# Mutations at the interface of an antibody Fv with thymidylate synthase

The target is thymidylate synthase from Cytophagales.

Target sequence: MSTKYKLSDQQVSTSFSEESVILNHTKGTYYNLNEVGTLIWNVLQKQEADAPFLAEKVAEEYDVSAHECLPDIQSVLDDLVNEQLVEKIQ

Starting Fv, with heavy (HC) and light (LC) chains each numbered sequentially: VH: QVQLVQSGAEVKKPGASVKVSCKAFGYNLYLYYIHWVRQAPGQGLEWVGWIDFESGNTKYAQKFQGRVTMTRDTSISTAYMELSRLRSDDTAVYYCARENLLSIFLKLLVWGQGTMVTVSS VL: DIQMTQSPSSVSASVGDRVTIACRASQDISYFLNWYQQRPGKAPQLLIYAASRLESGVPSRFSGSGSGTDFTLTINSLQPEDFATYYCQQNFLSSWTFGGGTKLEIK

All structures and effects on binding here are a prediction model's estimates, presumably reasonable but not measured.

## Design 1: HC Y30R

HC Y30R, in CDR-H1, leaves predicted binding about the same. The tyrosine rests against target V64, whereas the arginine forms a salt bridge with neighbouring D63 in the same loop. The two interactions appear to be of similar worth, and the starting Fv remains the working design.

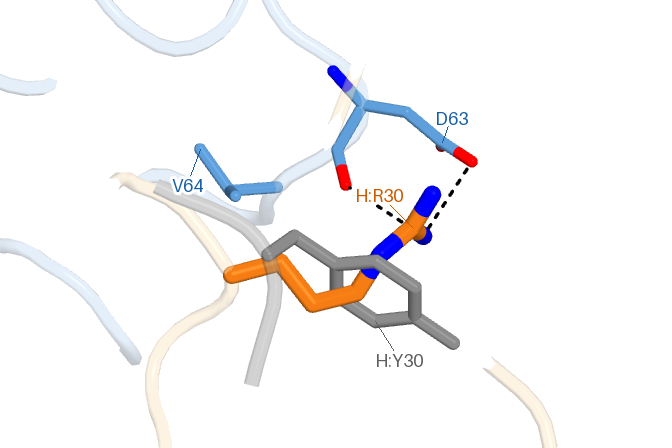
HC Y30R is shown with the old side chain in gray, the new one in orange, and target D63 and V64 in blue. In every panel, a dashed line is a polar contact in that particular model; the text follows the consensus of the predictions, so the two can differ.

## Design 2: HC L31I and HC I104L

With HC L31I and HC I104L together, the modelled interface holds level. Isoleucine at HC 31 keeps the leucine's contacts with target Y62 and V64. In CDR-H3, leucine at HC 104 stays against target D79 and L80 but exchanges L33 for Y31 and E83, while HC L106 loses target N32. Both mutations preserve size and hydrophobicity, which may be why the pair is tolerated. The working design is unchanged.

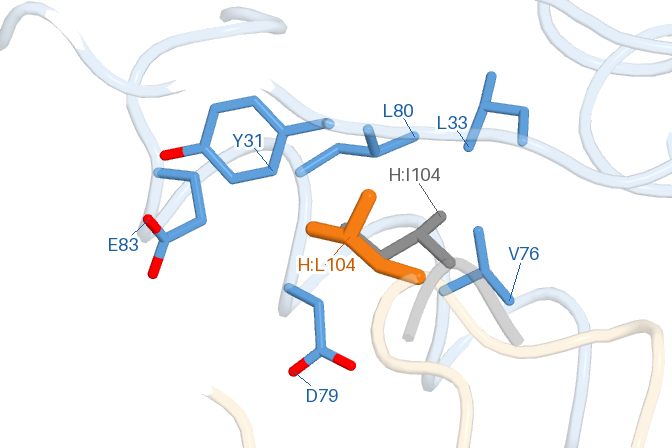
HC I104L is shown among target Y31, L33, D79, L80 and E83.

## Design 3: HC Y30N and HC I104L

The design carrying HC Y30N and HC I104L is predicted to bind better. At HC 30, the tyrosine's contact with target V64 gives way to a hydrogen bond from asparagine to the backbone of D63. HC L104 again trades target L33 for Y31 and E83. Elsewhere, HC L31 reaches target V58, HC L102 reaches target I73, and HC N100 hydrogen-bonds to target D72.

A short polar residue may let CDR-H1 settle closer, but neither mutation is tested alone, so the credit belongs to the pair. Both enter the working design.

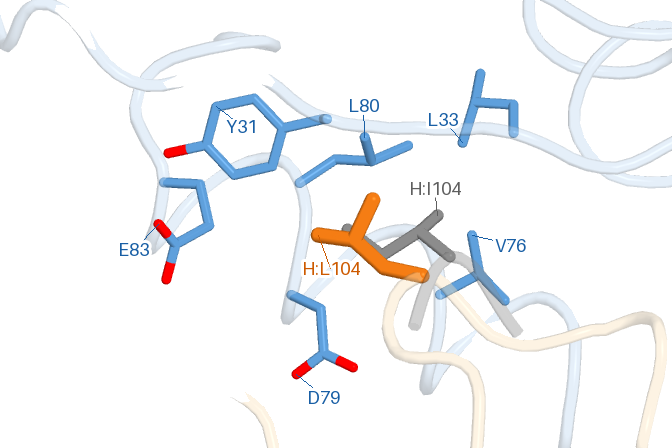
HC I104L appears with target Y31, L33, V76, D79, L80 and E83.

## Design 4: HC L102H

The modelled interface deteriorates sharply with HC L102H. This CDR-H3 leucine lies among the target's helical residues V36, C69, D72 and I73. Histidine instead hydrogen-bonds to target S75, and the hydrogen bonds of HC N30 and HC N100 disappear, although HC Y32 gains one to target D72. A polar ring probably fits poorly in the leucine's largely nonpolar site, and the leucine stays.

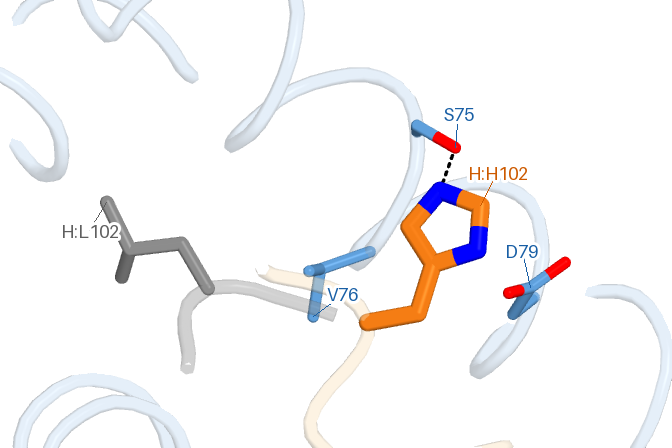
HC L102H is shown near target S75, V76 and D79, with the old binder laid onto the new pose.

## Design 5: HC N30W

HC N30W is predicted to bind worse and is not kept. Tryptophan leans on target V64 and E68 but gives up the hydrogen bond to the D63 backbone. HC L31 also loses target V58, HC N100 loses target D72, and HC L104 loses target Y31. Much of what design 3 gained is thus undone, consistent with a bulky ring keeping the loop from seating closely.

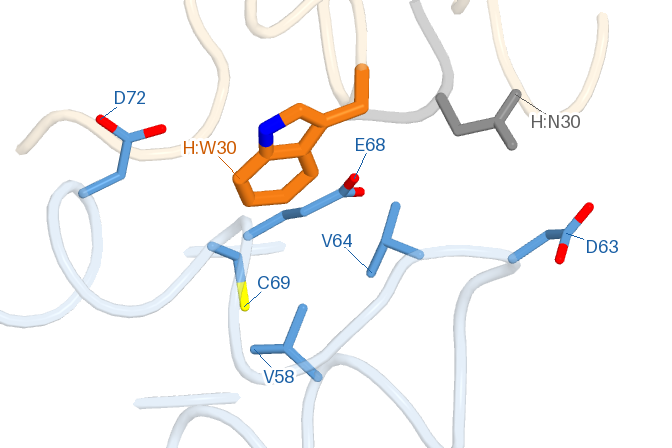
HC N30W is drawn beside target D63, V64 and E68.

## Design 6: HC L31T and HC E99R

Combining HC L31T with HC E99R gives a design predicted to bind far worse. In the working design, HC L31 nestles among target V36, V58, Y62 and V64, and HC E99 in CDR-H3 hydrogen-bonds to target N34. The variant cannot be placed reliably on the target, so its contacts are unknown. Lost hydrophobic surface, the charge reversal or both could be responsible, and neither mutation is kept.

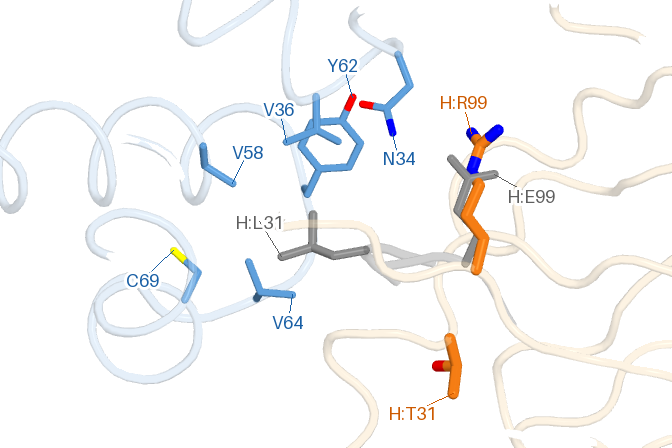
HC L31T and HC E99R are laid onto the earlier design's pose, near target N34, V36, V58, Y62 and V64.

## Design 7: HC L102N

With HC L102N, the Fv is predicted to bind much worse. Leucine contacts target V36, C69, D72 and I73, but no dependable arrangement emerges for the asparagine variant. Since the two side chains are similar in size, the likely difficulty is burying an amide against nonpolar groups. The working design keeps its leucine.

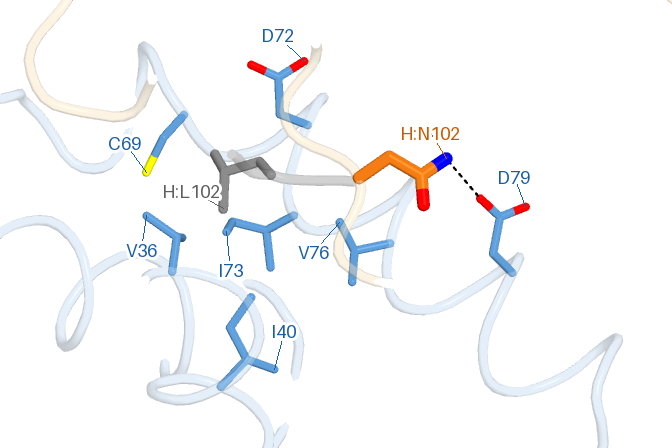
HC L102N is shown with target V36, C69, D72 and I73.

## Design 8: HC L31E and LC S30P

The pair HC L31E and LC S30P is predicted to bind far worse and is set aside. The geometry of this complex is uncertain, leaving only the old contacts as a guide. Glutamate would bring a charge into the hydrophobic patch of target V36, V58, Y62 and V64. In CDR-L1, proline removes a serine that hydrogen-bonds to the backbone of target Y30. Either change could be costly.

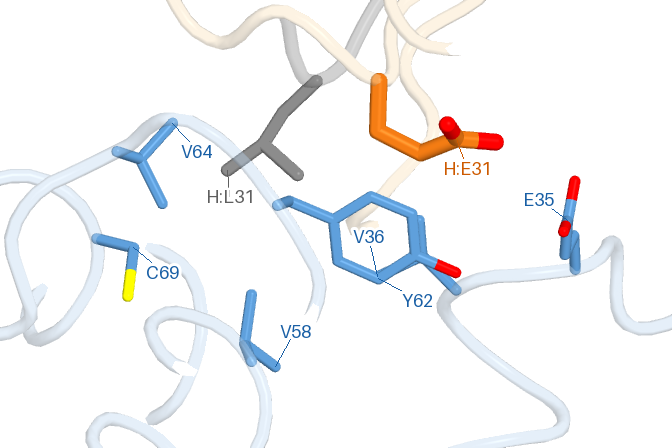
HC L31E appears with target E35, V36, V58, Y62 and V64.

## Design 9: HC L101V

HC L101V makes little difference to predicted binding. Valine preserves this CDR-H3 position's backbone hydrogen bond to target N34 and its contact with V36, though it no longer lies against N34. LC R53 gains a salt bridge to target D79, while HC L31 and HC L104 lose some packing. The backbone may matter more here than the length of the side chain. The mutation is not carried forward.

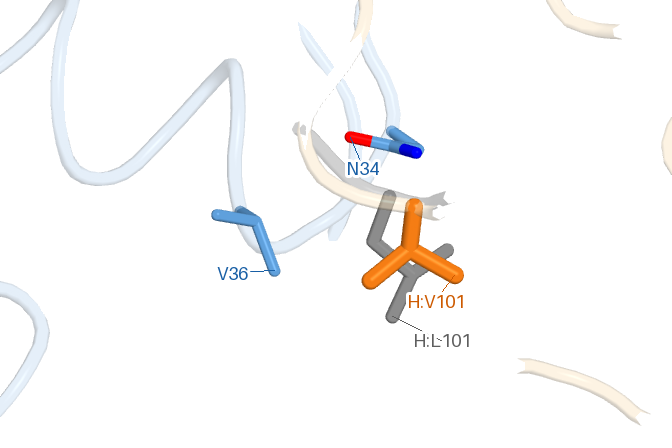
HC L101V is shown next to target N34 and V36.

## Design 10: HC F105R

HC F105R, in CDR-H3, makes the modelled interface deteriorate. Phenylalanine lies across D79 and E83 on a target helix. Arginine forms a salt bridge with target E83, touches target Y31 and makes a main-chain hydrogen bond with target N32, but HC N100 loses its bond to target D72. Exposed salt bridges often yield little net energy, and this one may not repay the lost ring and hydrogen bond. Phenylalanine is retained.

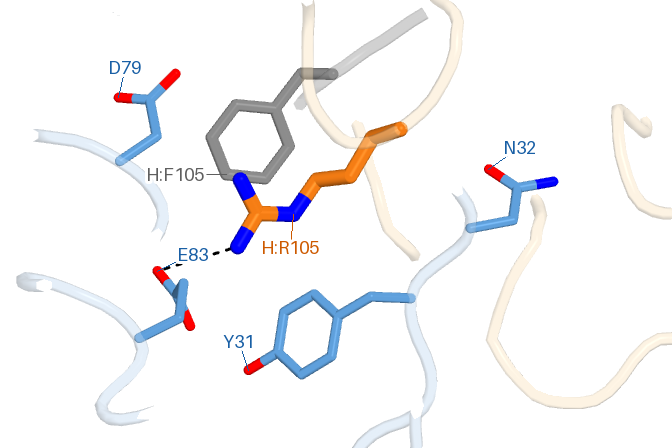
HC F105R is drawn with target Y31, N32, D79 and E83.

## Design 11: HC N28G

The HC N28G design is predicted to bind worse and is dropped. This CDR-H1 asparagine only grazes target D63, V64 and E68, and glycine makes no lasting contact. Its neighbours change more: HC L29 meets target E68 and C69, HC L31 loses target V58, and the hydrogen bonds of HC N30 and HC N100 vanish. Glycine's flexibility may unsettle the loop shape that supports those interactions.

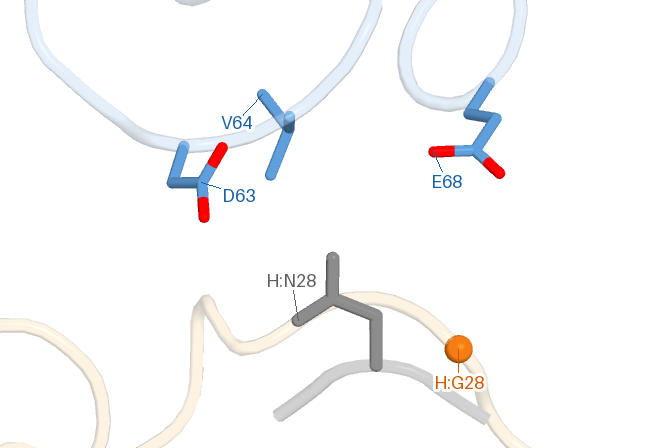
HC N28G is shown near target D63, V64 and E68.

## Design 12: HC L106E

With HC L106E, the modelled interface improves greatly, and the mutation joins the working design. The CDR-H3 leucine only brushes target N32 and N34, and glutamate has no persistent partner on the target. LC Y31 gains a hydrogen bond to the backbone of target Y30, while HC L31, HC L101 and LC F32 each lose some packing.

These contacts do not explain so large a gain. Possibly a charged residue suits a solvent-facing position better, or favors a useful loop conformation.

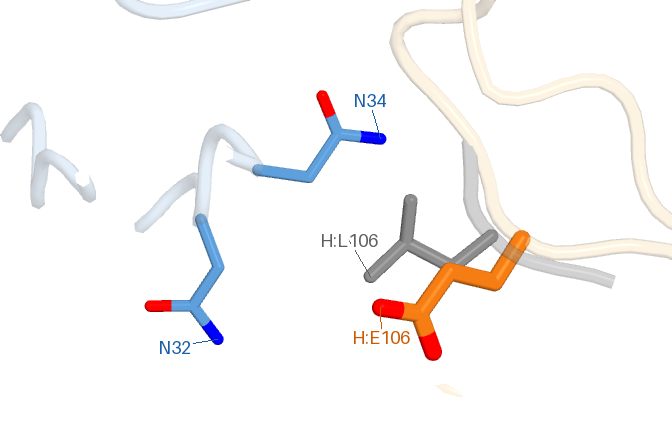
HC L106E appears alongside target N32 and N34.

## Design 13: HC L102P and HC F105Y

Together, HC L102P and HC F105Y yield an Fv predicted to bind much worse. Proline keeps target V36 but loses C69, D72 and I73. Tyrosine preserves the ring contacts with target D79 and E83 and adds a hydrogen bond to E83. The hydrogen bonds of HC N30, HC N100 and the HC L101 backbone are lost. Other results at HC 102 make proline the likelier cause, although its effect is not isolated. Neither mutation is kept.

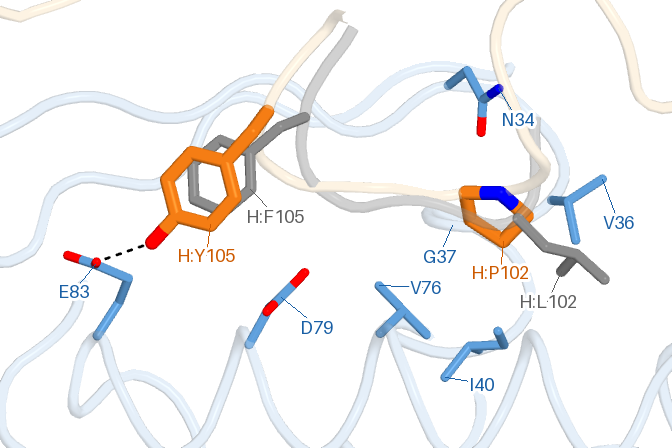
HC L102P and HC F105Y are shown with target N34, V36, D79 and E83.

## Design 14: HC E54Y

HC E54Y, in CDR-H2, is predicted to bind better and becomes part of the working design. Glutamate has no stable contact with the target, whereas tyrosine lies against target Y62 and hydrogen-bonds to the backbone of E61. HC N30 gains a hydrogen bond to the target Y62 backbone, HC Y33 gains one to target E35, and HC L31 recovers target V58. The benefit plausibly comes from adding a ring that can both pack and hydrogen-bond while removing a negative charge near an acidic surface.

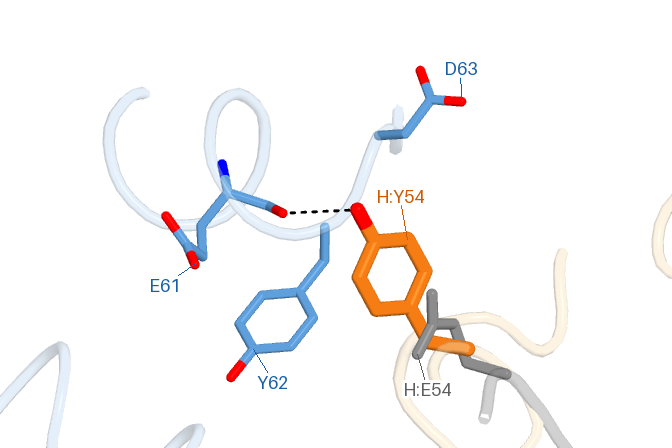
HC E54Y is drawn beside target E61, Y62 and D63.

## Design 15: HC L102R

The modelled interface deteriorates severely with HC L102R, which is not adopted. The leucine's packing against target V36, D72 and I73 is replaced by a main-chain hydrogen bond with G37. HC L101 moves against target D72 and V76 and loses its bond to N34, while HC Y32 replaces HC N100 as the hydrogen-bond partner of target D72. Arginine forms no salt bridge despite the acid nearby, suggesting that this site rewards nonpolar fit over complementary charge.

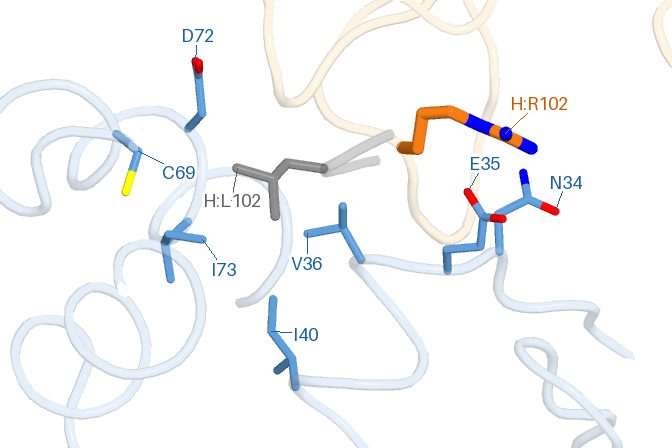
HC L102R is shown among target N34, V36, D72 and I73.

## Design 16: HC L31H

With HC L31H, the Fv is predicted to bind far worse. Histidine keeps target V36 and Y62 and touches E35, but loses V58 and V64. The Fv shifts on the target, and the hydrogen bonds of HC N30 and HC Y33 break. A flat, polar ring seems unable to fill the patch as a branched aliphatic side chain does, so leucine remains.

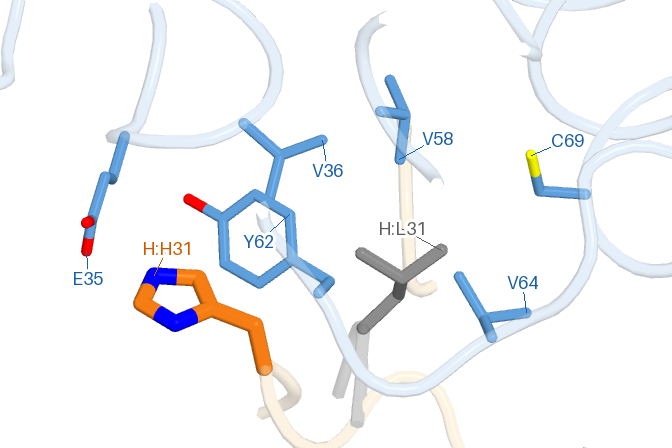
HC L31H appears with target E35, V36, V58, Y62 and V64.

## Design 17: HC L102N

HC L102N, now in a working design that includes HC E54Y and HC L106E, is predicted to bind far worse. Asparagine leaves the leucine's site at target V36, D72 and I73 to hydrogen-bond with N34. The binding orientation changes, HC L31 loses target V36, and HC Y33 and HC N100 lose their hydrogen bonds. Gains elsewhere apparently do not relieve the need for a hydrophobic residue here, and the mutation is discarded.

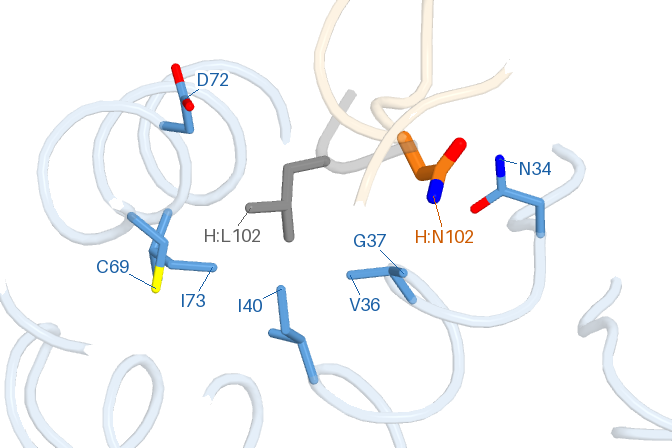
HC L102N is drawn with target N34, V36, D72 and I73.

## The design with HC Y30N, E54Y, I104L and L106E

Design 14 is the best of the series. It is predicted to bind far better than the starting Fv, and its interface is modelled with confidence.

Its sequence: VH: QVQLVQSGAEVKKPGASVKVSCKAFGYNLNLYYIHWVRQAPGQGLEWVGWIDFYSGNTKYAQKFQGRVTMTRDTSISTAYMELSRLRSDDTAVYYCARENLLSLFEKLLVWGQGTMVTVSS VL: DIQMTQSPSSVSASVGDRVTIACRASQDISYFLNWYQQRPGKAPQLLIYAASRLESGVPSRFSGSGSGTDFTLTINSLQPEDFATYYCQQNFLSSWTFGGGTKLEIK

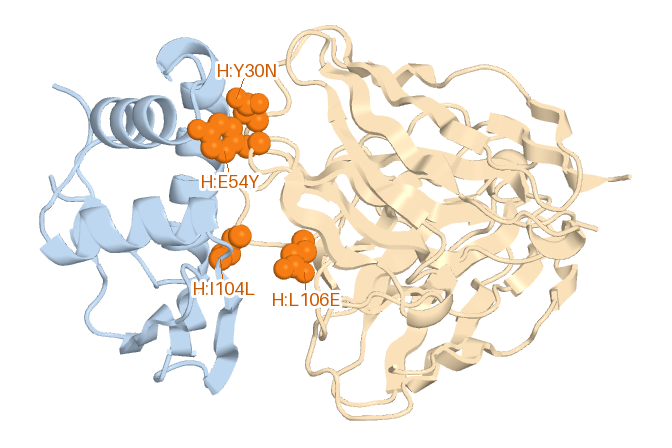
The whole complex is shown with the target in pale blue, the binder in pale orange and the side chains that differ from the start as orange spheres.

## What the target wants from a binder

The predictions favor aliphatic anchors at HC 31, against target V36, V58, Y62 and V64, and at HC 102, against target V36, D72 and I73. Leucine serves at both, and isoleucine appears tolerated at HC 31. Beside them, HC 101 accepts leucine or valine while its backbone bonds to target N34. Leucine at HC 104 and phenylalanine at HC 105 cover the target helix around D79 to E83.

Around this core, the favored designs make hydrogen bonds: asparagine at HC 30 and tyrosine at HC 54 to the target backbone in the E61 to D63 stretch, HC Y33 to target E35, and HC N100 to target D72. Glutamate is strongly preferred to leucine at HC 106, though it has no evident partner.

The predictions argue most strongly against polar or charged residues at either anchor. They also disfavor tryptophan at HC 30, glycine at HC 28, and trading the ring at HC 105 for an arginine salt bridge.